Mutating an antibody Fv against a ribonuclease P protein

The target is the protein component of ribonuclease P from Gammaproteobacteria.

Target sequence: MLTPKNFSFVFDKAIPAVSNHITILARHNELETARLGITVPKKKVKNATDRNTIKRIIRESFRLRRHQLPNVDIIVIAKQGIGQLDNQEMVVQLEKLWRKLTNRCNQSAS

Starting heavy and light chains, each numbered sequentially: VH: EVQLLESGGGLEQPGGSLRLSCVVSGFDFDDSDMNWVRQAPGKGLEWVAIIKFFLGKKYHADSVKGRFTISRDDSKNTLFLQMNNLRAEDTAVYYCTTVPPDPDSDLRNFWGQGTLVTVSS VL: DIVMTQSPLSLPVSPGEPASISCRSTQSLYDYRQNYLDWYLQKPGQSPQLLIYLNSFRASGVPDRFSGSGSGTYFTLKISRVEAEDFGVYYCVQSVHNTYTFGQGTKLEIK

All structures and binding changes here are computed predictions, not laboratory measurements.

1. Heavy Lys52 hydrogen-bonds to the backbone of target Phe11 and Asp12, and heavy Phe53 rests on Phe11. After heavy p.Lys52His + p.Phe53Lys, does predicted binding go down? Result: Yes, sharply, so the start remains the working design. No reliable pose emerges. Histidine may be too short for those bonds, and lysine may be a poor partner for an aromatic ring.

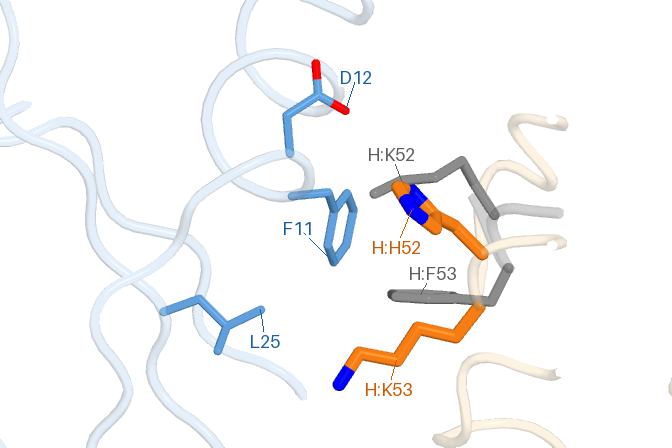
Heavy p.Lys52His + p.Phe53Lys by target Phe11, Asp12 and Leu25, with old side chains gray, new ones orange and target residues blue. Dashes in these pictures mark polar contacts in a single prediction; some don't hold up in repeat predictions, and the text doesn't count them.

2. Heavy Asp106 salt-bridges target Lys100 and Arg104 and bonds to the Val18 backbone; light Asn98 touches target Asp12. With heavy p.Asp106Trp + light p.Asn98Phe, is modelled binding more or less avid? Result: Far less avid, it seems. The model cannot place this mutant confidently. Both mutations put bulky, uncharged rings against charged partners, so either could be responsible.

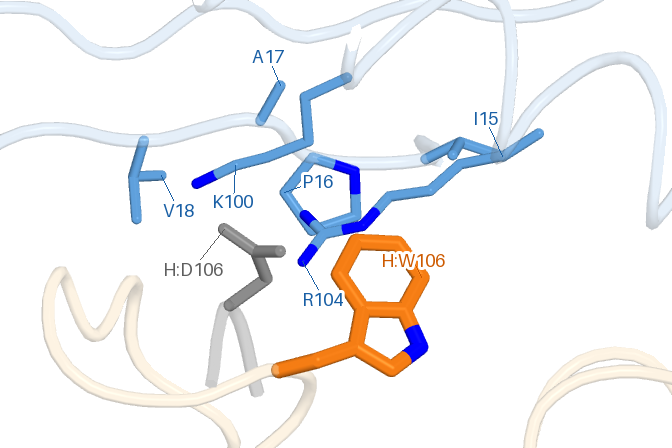
Heavy p.Asp106Trp near target Val18, Lys100 and Arg104.

3. Heavy Phe53 contacts target Phe11, while light Asp31 sits near the like-charged target Glu30. Does heavy p.Phe53Tyr + light p.Asp31Glu retain less predicted affinity than the working design? Result: No, it holds more, and both mutations are kept. Tyr53 still meets Phe11, and Glu31 has no lasting target contact. Relief of charge repulsion is a plausible reason.

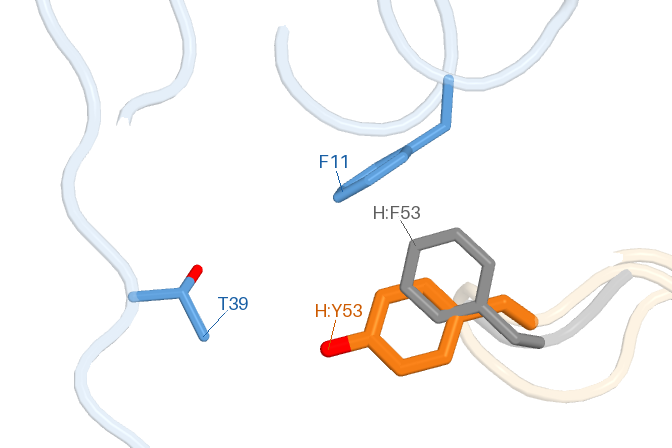
Heavy p.Phe53Tyr near target Phe11 and Thr39.

4. Heavy Tyr53 lies on target Phe11; light Tyr36 lies against target Lys13 and Arg27, hydrogen-bonding to the latter. Does heavy p.Tyr53Phe + light p.Tyr36Asn improve predicted binding? Result: Yes, and both carry forward. Restored Phe53 keeps its contact, while Asn36 only grazes Lys13. Heavy Asp28 gains a salt bridge to target Lys43, and heavy Asp31 loses one to target Lys79. The smaller residue may let the loops settle differently.

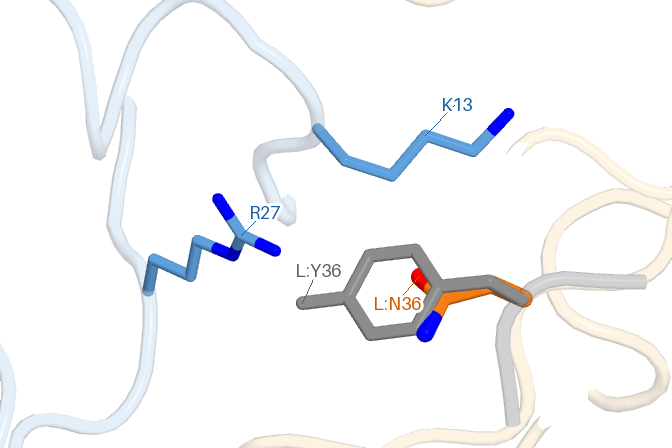
Light p.Tyr36Asn near target Lys13 and Arg27.

5. Heavy Pro103 and light Ser56 hydrogen-bond through their backbones to target Thr23 and Gln107, respectively. Would heavy p.Pro103Val + light p.Ser56Thr hold the target more firmly in the model? Result: No, less firmly, so it is dropped. Val103 touches target Asn20, Thr56 just brushes Gln107, and both bonds disappear. These branched side chains may shift the backbone out of register.

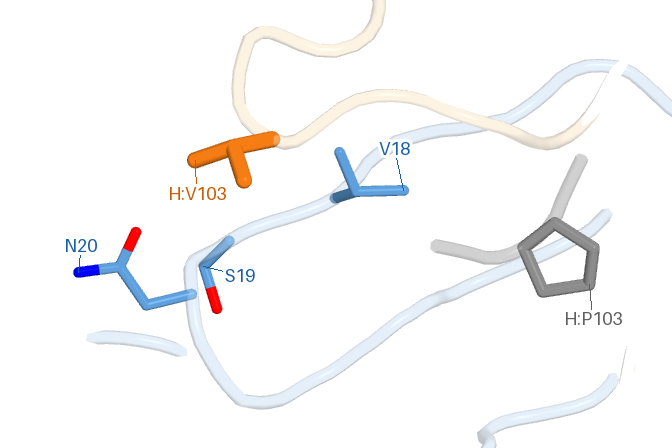
Heavy p.Pro103Val near target Val18, Ser19 and Asn20, with the old binder overlaid on the new pose.

6. Light Gln34 bonds to the backbone of target Lys13, and light Phe57 nestles among target Ile15, Arg104, Gln107 and Ser108. Is light p.Gln34Arg + p.Phe57Asn a stronger or weaker predicted binder? Result: Much weaker, and it is discarded. The Fv docks differently, with Asn57 disengaged and Arg34 against the like-charged target Arg104. Lost aromatic packing and added repulsion could both contribute.

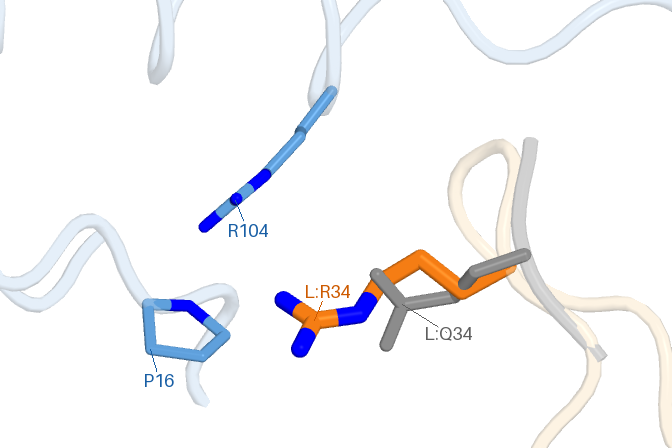
Light p.Gln34Arg near target Pro16 and Arg104, with the old binder overlaid on the new pose.

7. Heavy Phe54 covers target Phe7, Ser8 and Phe11, and heavy Leu107 touches target Pro16. After heavy p.Phe54Leu + p.Leu107Lys, does computed binding fall? Result: Yes, steeply, and neither mutation stays. The pose is too uncertain to read. Leucine may fill the aromatic patch poorly, while lysine brings positive charge toward an already basic surface.

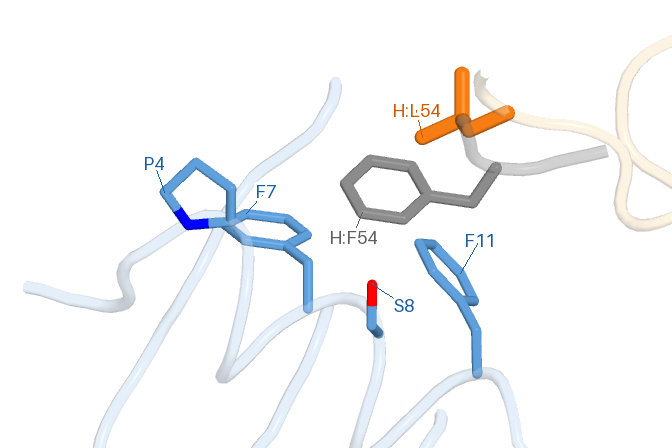
Heavy p.Phe54Leu near target Phe7, Ser8 and Phe11, overlaid on the earlier pose.

8. Light Asn36 skims target Lys13, and light Leu54 presses against it. With light p.Asn36Tyr + p.Leu54Phe, is predicted binding more or less avid? Result: Far less avid, and the working design stands. Tyr36 recovers its bond to target Arg27, and Phe54 reaches target Lys13, Ala14 and Ile15. However, heavy Asp28 loses its bridge to target Lys43. Two large rings may crowd Lys13: more contact need not mean a better fit.

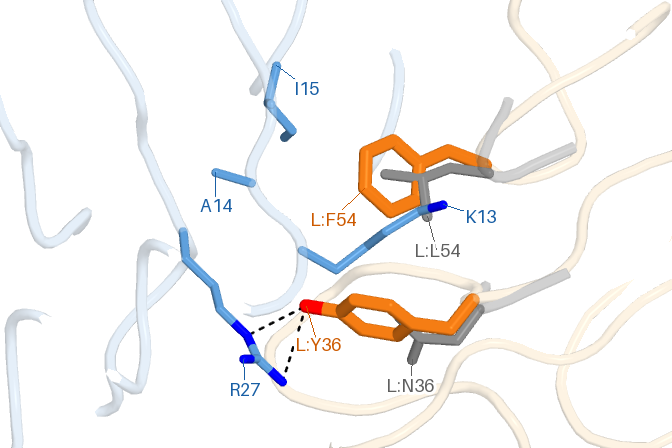
Light p.Asn36Tyr + p.Leu54Phe near target Lys13, Ala14, Ile15 and Arg27.

9. Light Arg33 touches target His28 and Ala109 and makes a backbone bond to Ser108; light Phe57 sits between target Ile15 and the helix bearing Arg104. Does light p.Arg33Glu + p.Phe57Tyr retain less predicted affinity? Result: Yes, far less, so it is rejected. In an altered pose, Glu33 meets target Asn103 and Gln107, and Tyr57 finds no stable partner. The charge reversal may be responsible, or the hydroxyl may not fit.

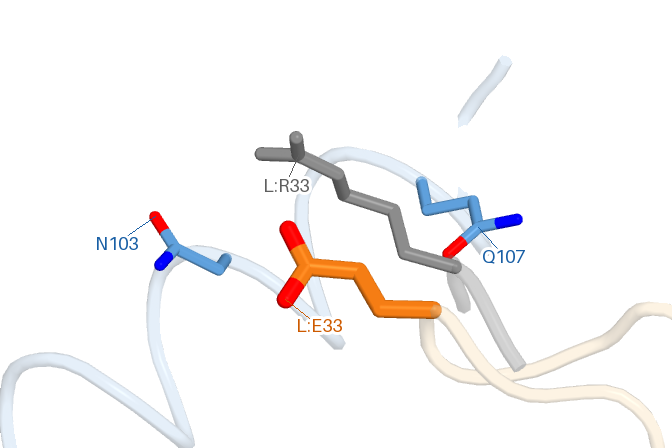
Light p.Arg33Glu near target Asn103 and Gln107, with the old binder overlaid on the new pose.

10. Heavy Asp106 pairs with target Lys100 and Arg104; light Tyr32 leans on target Phe9 and Glu30. Does heavy p.Asp106Asn + light p.Tyr32Phe improve modelled binding? Result: No, it is much worse, and both are dropped. Phe32 keeps the same neighbors, but Asn106 disengages. Asparagine has nearly aspartate's shape, so the missing charge is the likelier cause.

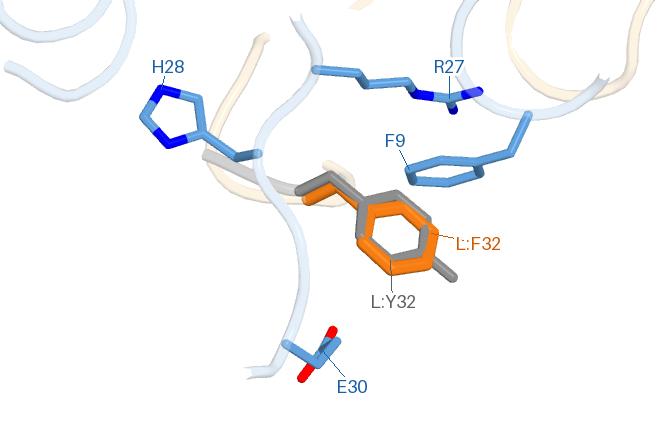
Light p.Tyr32Phe near target Phe9, Arg27, His28 and Glu30.

11. Heavy Phe54 lies over target Phe7, Ser8 and Phe11, and heavy Pro101 over target Ala14 and Pro16. Would heavy p.Phe54Tyr + p.Pro101Phe give a firmer predicted hold? Result: No, a far looser one, and neither is retained. Tyr54 preserves its contacts, but Phe101 hardly reaches Pro16, and heavy Asp106 loses its bridge to target Lys100. Replacing the rigid proline probably reshapes CDR-H3.

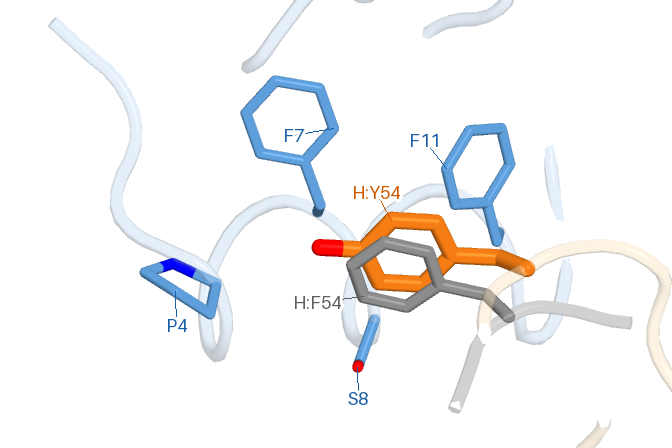
Heavy p.Phe54Tyr near target Phe7, Ser8 and Phe11.

12. Heavy Asp31 salt-bridges target Lys44, and light Tyr32 contacts target Phe9 and Glu30. Is heavy p.Asp31Tyr + light p.Tyr32Gly predicted to be stronger or weaker? Result: Neither, about on par, so the working design stays. Tyr31 meets target Lys44 and Ile77 and bonds to the Ala78 backbone, while Gly32 only skims target His28. New bridges from heavy Asp30 and Asp104 to target Lys44 and Lys79, respectively, may offset the losses.

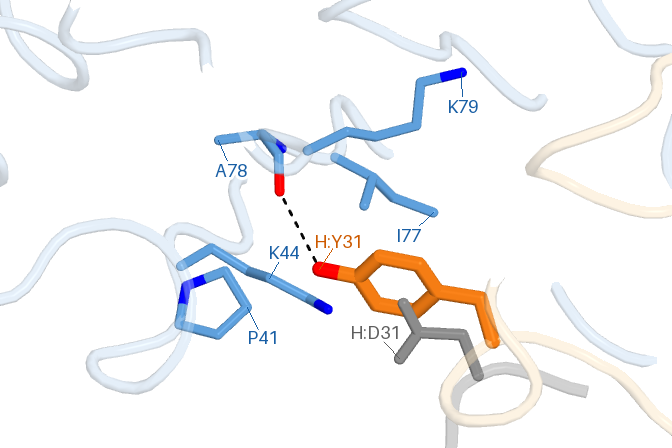
Heavy p.Asp31Tyr near target Lys44, Ile77, Ala78 and Lys79.

13. Heavy Asp104 grazes target Lys79; light Tyr53, a framework residue, flanks target Lys13 and bonds to the Ala14 backbone. After heavy p.Asp104Pro + light p.Tyr53Thr, does predicted binding go down? Result: Yes, greatly, and the mutant is set aside. No dependable pose appears. Threonine probably lacks tyrosine's reach, and another proline could distort CDR-H3.

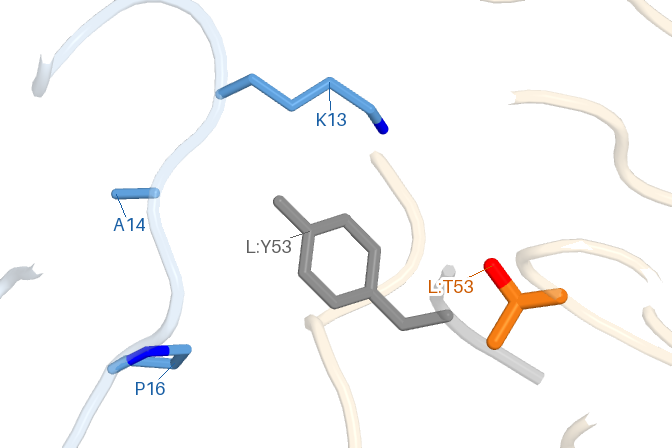
Light p.Tyr53Thr near target Lys13, Ala14 and Pro16.

14. Heavy Asp30 salt-bridges target Lys43, and light Leu54 borders target Lys13. With heavy p.Asp30His + light p.Leu54Ala, is computed binding more or less avid? Result: Far less avid, it seems, and neither is adopted. The docking is uncertain. Histidine gives up the negative charge, and alanine may leave a gap beside Lys13.

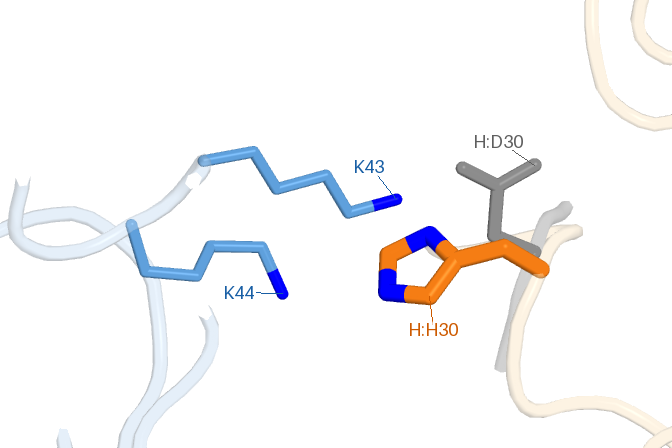
Heavy p.Asp30His near target Lys43 and Lys44, overlaid on the earlier pose.

15. Heavy Asp28 bridges target Lys43 and Lys44; light Phe57 contacts target Ile15, Arg104, Gln107 and Ser108. Does heavy p.Asp28Ser + light p.Phe57Lys retain less predicted affinity? Result: Yes, much less, and it is discarded. The Fv moves, leaving Ser28 on target Gln80 and Lys57 without a steady partner. Two anchors are probably lost together, and lysine may be repelled by Arg104.

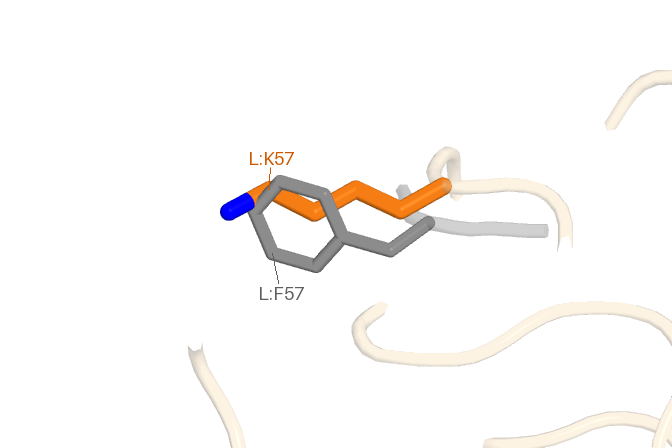
Light p.Phe57Lys with the old binder overlaid on the new pose and no target residue close enough to draw.

16. Heavy Pro100 brushes target Lys13, and heavy Leu107 rests on target Pro16. Does heavy p.Pro100Val + p.Leu107Val improve predicted binding? Result: Yes, and both are kept. Val100 makes no persistent contact, and Val107 just grazes Pro16. Instead, heavy Pro103 gains packing with target Val18, heavy Asp106 with target Pro16, and light Tyr30 bonds to the backbone of target Ala109. The benefit seems indirect, perhaps from a reseated CDR-H3.

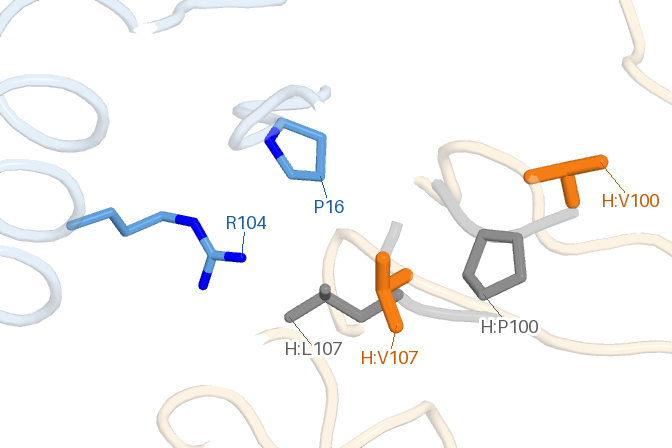
Heavy p.Pro100Val + p.Leu107Val near target Pro16 and Arg104.

The best design carries heavy p.Pro100Val + p.Leu107Val and light p.Asp31Glu + p.Tyr36Asn. It is predicted to bind far better than the start, with a confidently modelled interface.

Final sequences: VH: EVQLLESGGGLEQPGGSLRLSCVVSGFDFDDSDMNWVRQAPGKGLEWVAIIKFFLGKKYHADSVKGRFTISRDDSKNTLFLQMNNLRAEDTAVYYCTTVVPDPDSDVRNFWGQGTLVTVSS VL: DIVMTQSPLSLPVSPGEPASISCRSTQSLYEYRQNNLDWYLQKPGQSPQLLIYLNSFRASGVPDRFSGSGSGTYFTLKISRVEAEDFGVYYCVQSVHNTYTFGQGTKLEIK

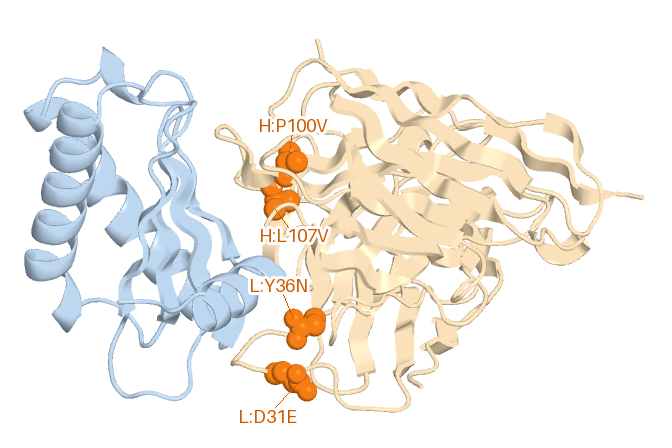
The final complex, with the target pale blue, the binder pale orange and side chains that differ from the start as orange spheres.

What does this target want? Because the mutations come in pairs, preferences at single positions remain inferences. The predictions favor acidic side chains facing its basic patches: heavy Asp106 at target Lys100 and Arg104, and heavy Asp28 and Asp30 at target Lys43 and Lys44. They favor aromatic rings at heavy 53 and 54, around target Phe11, and phenylalanine at light 57, whose every replacement accompanies a changed pose. Light Asp38, Tyr53, Leu54 and Ser95 surround target Lys13 with charge, packing and hydrogen bonds. Heavy Lys52 reaches the target backbone, while heavy Pro101 and Pro103 fit along the stretch from target Val18 to Thr23.

The modelled gains accompany modest changes that reduce direct contact, at light 31 and 36 and heavy 100 and 107. The predictions disfavor removing the anchoring charges, placing positive residues near target Arg104, crowding target Lys13, and stripping the ring from light Phe57.